The target is bacterial leucyl/phenylalanyl-tRNA--protein transferase.

Target sequence: MGRLPPSLLLDAYSQGLFPMADEESSEIYWFSPDPRAIIPLDGLKISRSLRAVLSGNKFETTFDRAFEAVIEACSDRTSTWISDEISAAYIKLHKLGYAHSVECWHDGNLAGGLYGVSIGGAFFGESMFHRVSNASKVALVALVEYLNDHDFQMLDIQFLTPHLETLGAIEIPRPRYLKMLKSAVYNESKW

Starting minibinder sequence: MERPESFFAVKFTDLERLKERYGGDPEAYLEAIREAYRRRFGRAGESPEAEEIFRILVELFLR

All structures and outcomes described here are computed predictions, and none has been verified by measurement.

Does the binder variant with Arg3Thr and Ala9Glu gain or lose affinity for the target?

Prediction: Neither; modelled affinity is about the same. Binder position 3 gives up its contact with target Phe31, while Glu9 lies against target Tyr29 and Phe31 as alanine did. The starting design remains the template, the best design so far, on which each variant is built.

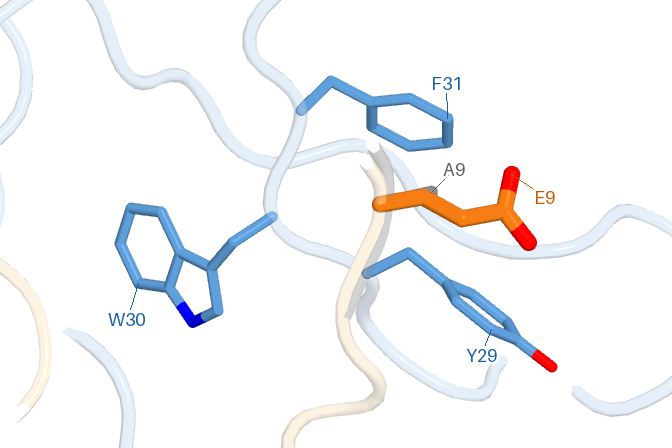
Ala9Glu beside target Tyr29, Trp30 and Phe31, with the old side chain gray, the new one orange and target residues blue. Throughout, dashed lines are the polar contacts of just the one model drawn; the text follows the consensus of the predictions, so the two can differ.

Do Leu15Phe and Glu16Asn affect how the binder binds the target?

Prediction: They seem to; predicted binding weakens. In the template, Leu15 grazes target Trp30 and Glu16 forms a salt bridge with target Arg3. The variant cannot be placed reliably on the target, so lost charge and added bulk are only possible causes. Neither substitution is kept.

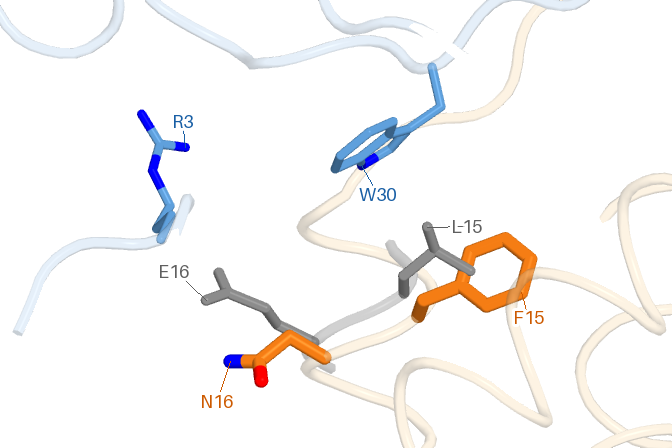
Leu15Phe and Glu16Asn with target Arg3 and Trp30.

Would passing over Lys11Arg with Phe12His mean missing a better binder?

Prediction: Yes; this variant is expected to bind far better and becomes the template. Arg11 keeps lysine's contacts with target Glu27 and Tyr29 and adds a salt bridge to that glutamate. His12 preserves phenylalanine's packing and its backbone hydrogen bond to target Ile28, while adding hydrogen bonds to target Trp30 and the backbone of target Arg3.

Elsewhere, binder Arg40 gains a hydrogen bond to target Tyr29, and binder Leu57 meets target Leu17. A ring that both packs and hydrogen-bonds plausibly suits position 12, but the two substitutions share the credit.

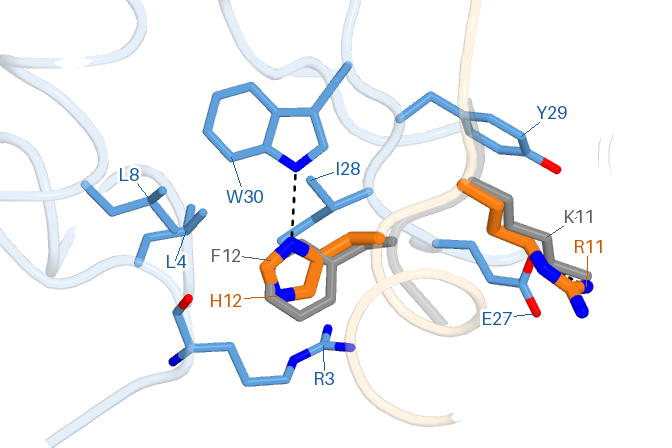
Lys11Arg and Phe12His among target Arg3, Glu27, Ile28, Tyr29 and Trp30.

Where does the variant with Pro4Val, Glu52Arg and Ile56Leu stand relative to the template?

Prediction: Behind it in computed binding. In the binder's third helix, Glu52 pairs with target Arg174, and arginine replaces that salt bridge with a likely repulsion. Val4 loses proline's contact with target Phe159, while Leu56 still rests on target Gln15 and Leu17. The template stays.

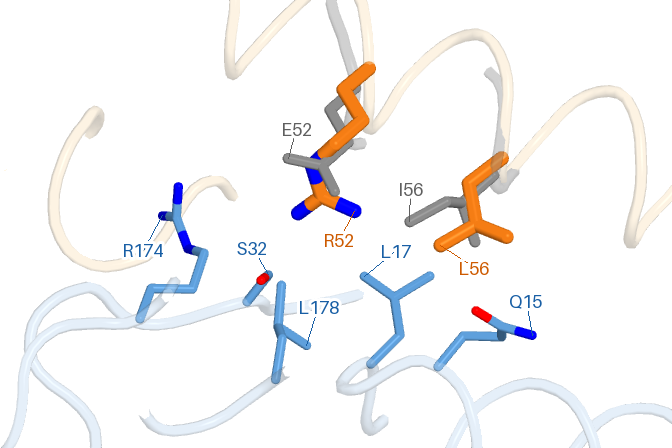
Glu52Arg and Ile56Leu near target Gln15, Leu17 and Arg174.

Are Phe7Tyr and Phe8Gly a gain-of-affinity pair?

Prediction: No; predicted affinity is essentially unchanged, and the pair is not kept. In the loop before the binder's strand, Tyr7 retains the packing against target Phe31, Pro33 and Phe159. Binder Phe8 only brushes the target, which may explain why its ring is dispensable.

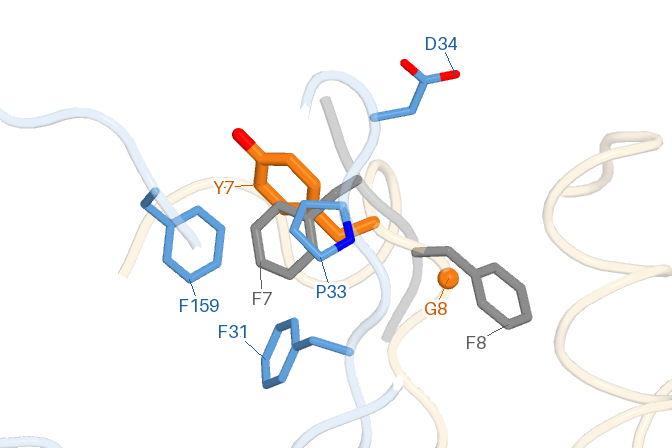
Phe7Tyr and Phe8Gly near target Phe31, Pro33, Asp34 and Phe159.

Do Pro4Ser and Glu52Val reduce the binder's affinity?

Prediction: Yes; modelled affinity decreases, so the template stands. Ser4 loses the contact with target Phe159, and Val52 cannot form the salt bridge to target Arg174. No like charge is introduced this time, suggesting that losing one or both original contacts is costly in itself.

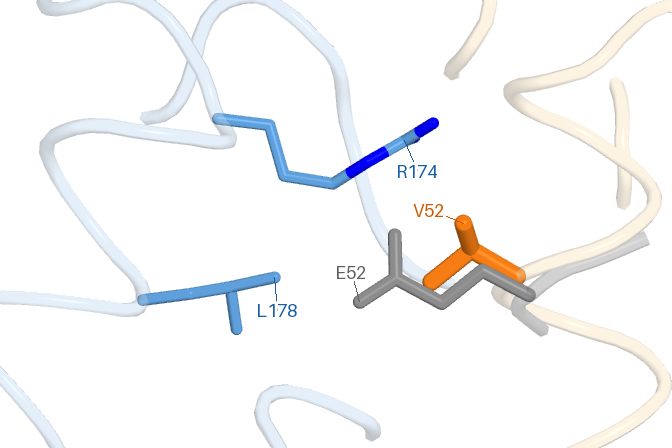
Glu52Val beside target Arg174 and Leu178.

Does the variant with Leu57Tyr and Arg63Glu gain or lose affinity?

Prediction: It loses a great deal of predicted affinity and is set aside. Tyr57 touches target Leu17 and Trp30 as leucine did, but the binder's terminal Glu63 puts a negative charge beside target Asp11, formerly arginine's salt-bridge partner. The bridge from binder Glu52 to target Arg174 also disappears. Charge reversal is a likely cause, though the bulkier tyrosine may contribute.

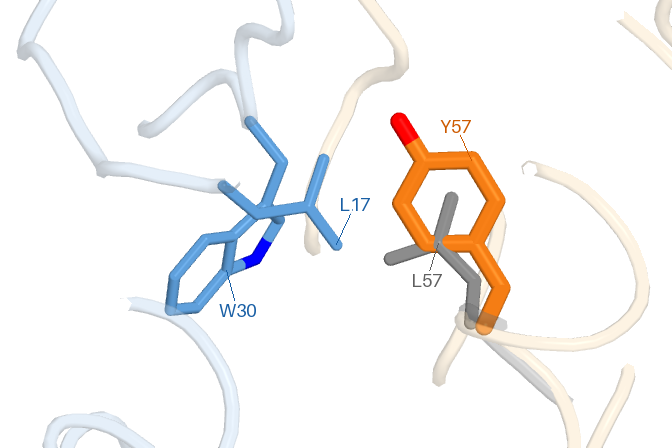
Leu57Tyr beside target Leu17 and Trp30.

Do Val10Tyr, Ile53Gln and Arg63His affect binding?

Prediction: They seem to; computed binding weakens sharply, and none is kept. Tyr10 retains the backbone hydrogen bond to target Trp30, and Gln53 hydrogen-bonds to target Ser32 where isoleucine packed. His63, however, scarcely reaches target Asp11, and binder Glu52 again loses its bridge to target Arg174. The two missing salt bridges may outweigh the new bond.

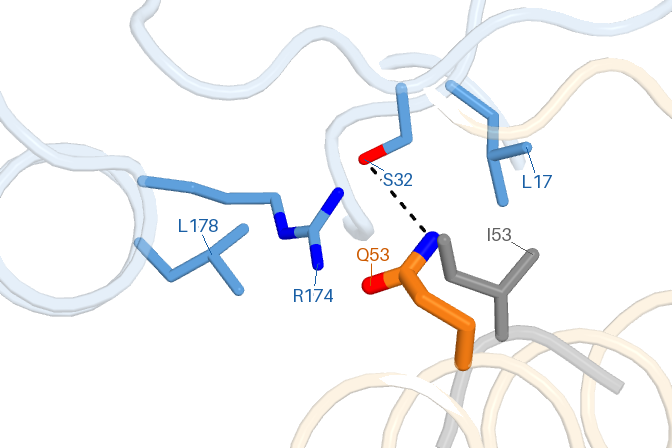
Ile53Gln among target Leu17, Ser32, Arg174 and Leu178.

Would leaving out the variant with Met1Leu, Glu52Met and Ile53Phe mean missing a better binder?

Prediction: No; binding is expected to decline, and the template holds. Leu1 loses methionine's contact with target Phe159, and Met52 forfeits the bridge to target Arg174. Phe53 shifts its packing from target Arg174 to Leu17 while staying on target Ser32. The lost glutamate is again a suspect, though it is not changed alone.

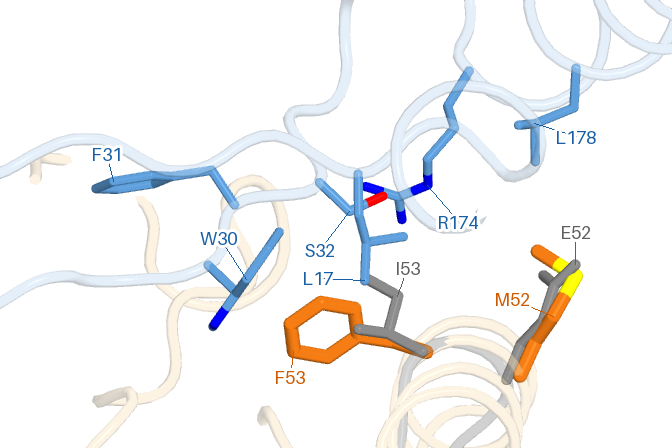
Glu52Met and Ile53Phe near target Leu17, Ser32, Arg174 and Leu178.

Where does the variant with Ser6Arg, Ala9Lys and Glu59Leu stand against the template?

Prediction: Ahead in modelled binding, so it becomes the template. Lys9 lies on target Tyr29 and Phe31 as alanine did. Arg6 and Leu59 make no lasting contact, where their predecessors grazed target Asp34 and Gln15, and binder Arg40 loses its hydrogen bond to target Tyr29. These contacts do not explain the gain.

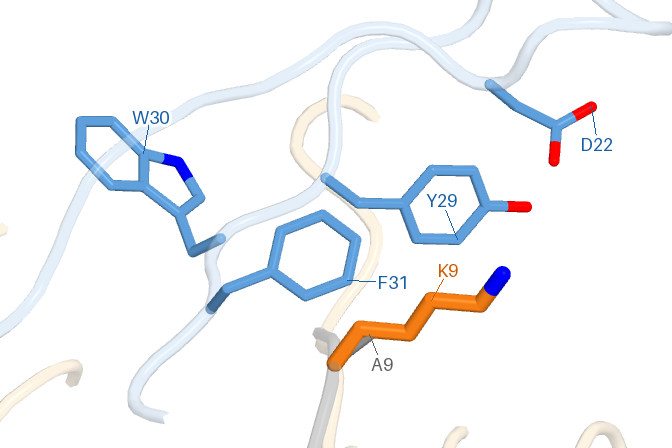
Ala9Lys with target Asp22, Tyr29, Trp30 and Phe31.

Are Lys9Ile, Thr13Tyr and Glu52Leu a gain-of-affinity combination?

Prediction: No; they greatly reduce predicted affinity and are discarded. Ile9 keeps lysine's aromatic neighbours, but Tyr13 loses threonine's hydrogen bond to target Glu27, and Leu52 loses the bridge to target Arg174. Binder His12 also sheds some contacts. Several polar losses together could account for the size of the drop.

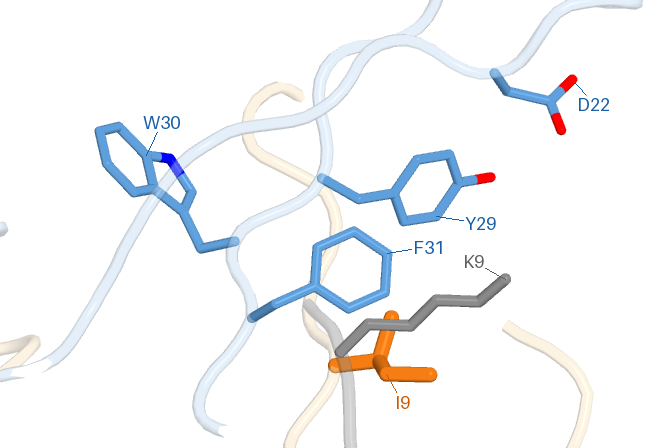
Lys9Ile with target Asp22, Tyr29, Trp30 and Phe31.

Do Val10Ile and Leu60Val reduce the binder's affinity?

Prediction: No; computed affinity seems steady, and the template is unchanged. Position 10 bonds to target Trp30 through its backbone, which isoleucine preserves. Val60 stays against target Asp11 and Ala12 and adds target Gln15, while a few contacts lapse elsewhere, possibly offsetting any benefit.

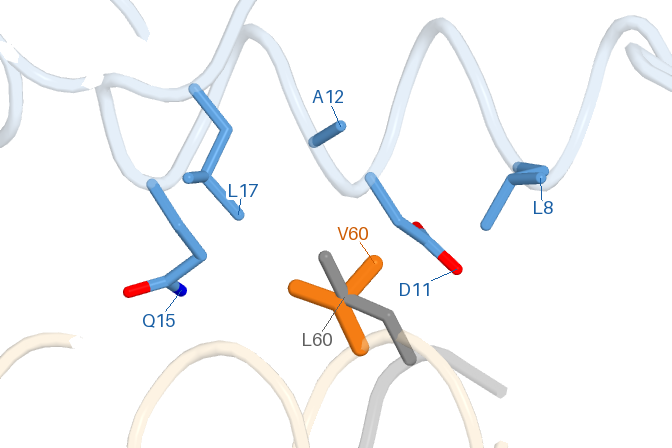
Leu60Val among target Asp11, Ala12, Gln15 and Leu17.

Do Glu2Asn, Leu60Asn and Phe61Tyr affect binding?

Prediction: They seem to; predicted binding is far weaker, and none is retained. In the template, Glu2 sits near target Glu171, Leu60 against target Asp11 and Ala12, and Phe61 against target Leu8 and Trp30. The variant has no dependable bound structure, so it is only an inference that polar groups at 60 and 61 spoil a largely hydrophobic patch.

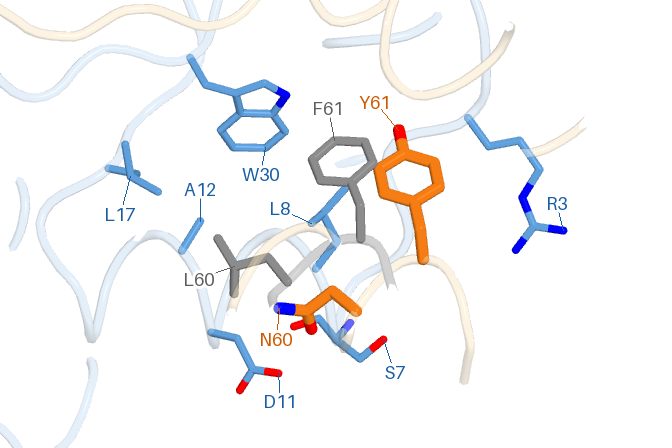
Leu60Asn and Phe61Tyr with target Leu8, Asp11, Ala12 and Trp30.

Would skipping Val10Ile with Ile53Phe mean missing a better binder?

Prediction: No; it is expected to bind about the same, so the template stays. Ile10 keeps its backbone bond, and Phe53 again trades target Arg174 for target Leu17. Binder Arg6 and Phe8 gain backbone hydrogen bonds to the target while binder His12 loses contacts, changes that may cancel.

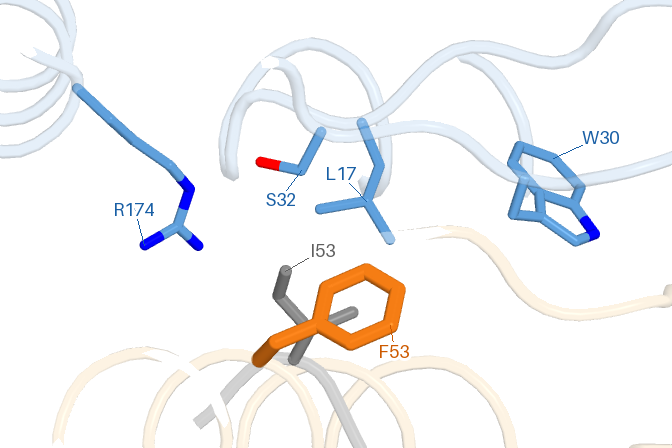
Ile53Phe among target Leu17, Trp30, Ser32 and Arg174.

Where does the variant with Glu2Met and Phe61Ile stand relative to the template?

Prediction: Far behind in modelled binding, and it is not kept. Met2 removes a like charge near target Glu171 and meets target Phe159, but Ile61 touches only target Leu8, losing target Trp30. Salt bridges from binder Arg11 and Glu52 also vanish. Phenylalanine may fit this patch particularly well, although both variants that replace it also change binder Glu2.

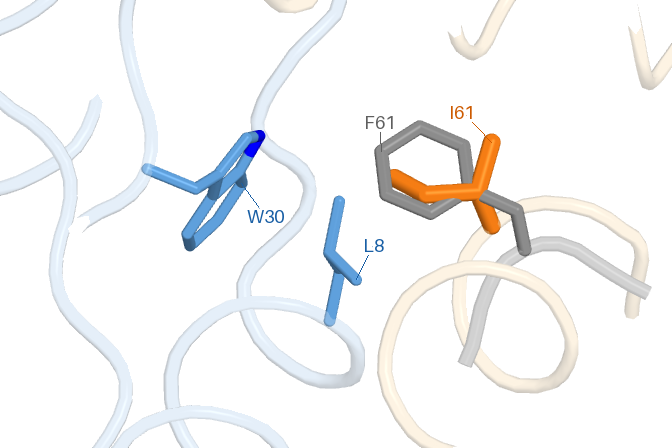
Phe61Ile beside target Leu8 and Trp30.

Are Val10Ile and His12Gln a gain-of-affinity pair?

Prediction: No; predicted affinity is about level, and the template remains. Ile10 holds its backbone bond, and Gln12 reproduces histidine's hydrogen bonds to target Trp30 and the backbones of target Arg3 and Ile28. This suggests that position 12 can do without a ring if those bonds survive.

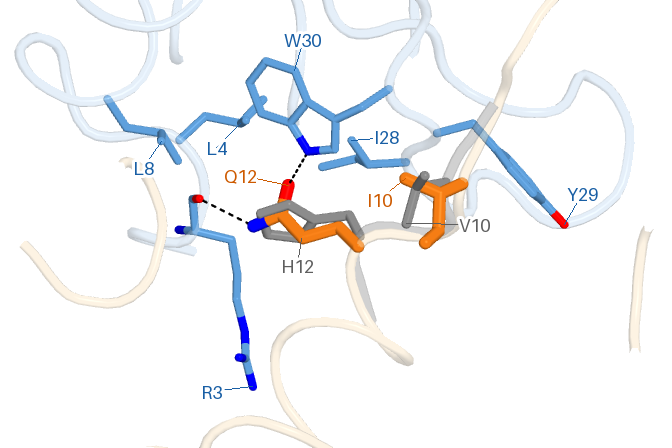
Val10Ile and His12Gln near target Arg3, Ile28, Tyr29 and Trp30.

Do Ile53Phe and Leu60Val together reduce the binder's affinity?

Prediction: No; computed affinity increases, and this variant becomes the template. Phe53 leaves target Arg174 and Val60 leaves target Asp11, and both now touch target Leu17. Binder Arg6 also engages target Asp34 and Pro35 and forms a salt bridge with target Glu171, though some contacts lapse elsewhere.

Each substitution is neutral when paired with Val10Ile instead, so the gain may come from their joint packing around target Leu17.

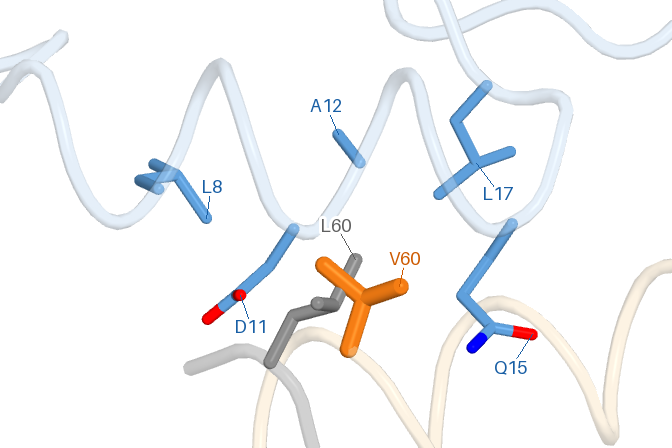
Leu60Val among target Asp11, Ala12, Gln15 and Leu17.

Does the variant with Val10Ile and Glu49Arg gain or lose affinity?

Prediction: Neither; modelled affinity is about the same, and the pair is not kept. Ile10 bonds as valine does. Arg49 turns a like-charge encounter with target Asp34 into a salt bridge and adds a hydrogen bond to that residue's backbone. The contacts do not explain why no gain follows.

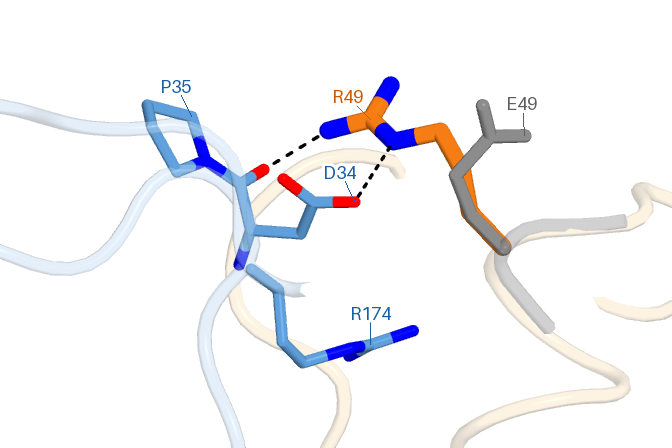
Glu49Arg near target Asp34, Pro35 and Arg174.

The best design overall carries Ser6Arg, Ala9Lys, Lys11Arg, Phe12His, Ile53Phe, Glu59Leu and Leu60Val, and is predicted to bind far better than the start.

Final sequence: MERPERFFKVRHTDLERLKERYGGDPEAYLEAIREAYRRRFGRAGESPEAEEFFRILVLVFLR

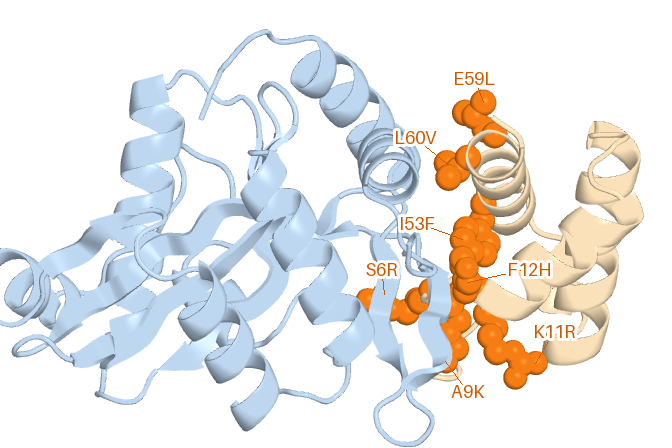
The whole final complex, with the target pale blue, the binder pale orange and side chains that differ from the start as orange spheres.

The predictions favor a binder whose backbone pairs with target Trp30 and Ile28 through positions 10 and 12. The largest gain comes with arginine at 11, beside target Glu27, together with histidine at 12, where hydrogen-bonding glutamine also seems to serve. Arg6, Lys9 and Leu59 are favored as a group, for unclear reasons.

Along the binder's third helix, the predictions favor hydrophobic side chains around target Leu17, notably Phe53 with Val60, and Phe61 against target Leu8 and Trp30. Flanking them, binder Glu52 pairs with target Arg174 and binder Arg63 with target Asp11.

The changes to avoid appear to be removing or reversing those two charges, making positions 60 and 61 polar, and shrinking Phe61. Every variant replacing Glu52, Phe61 or Arg63 is predicted to bind worse, though each carries other substitutions too.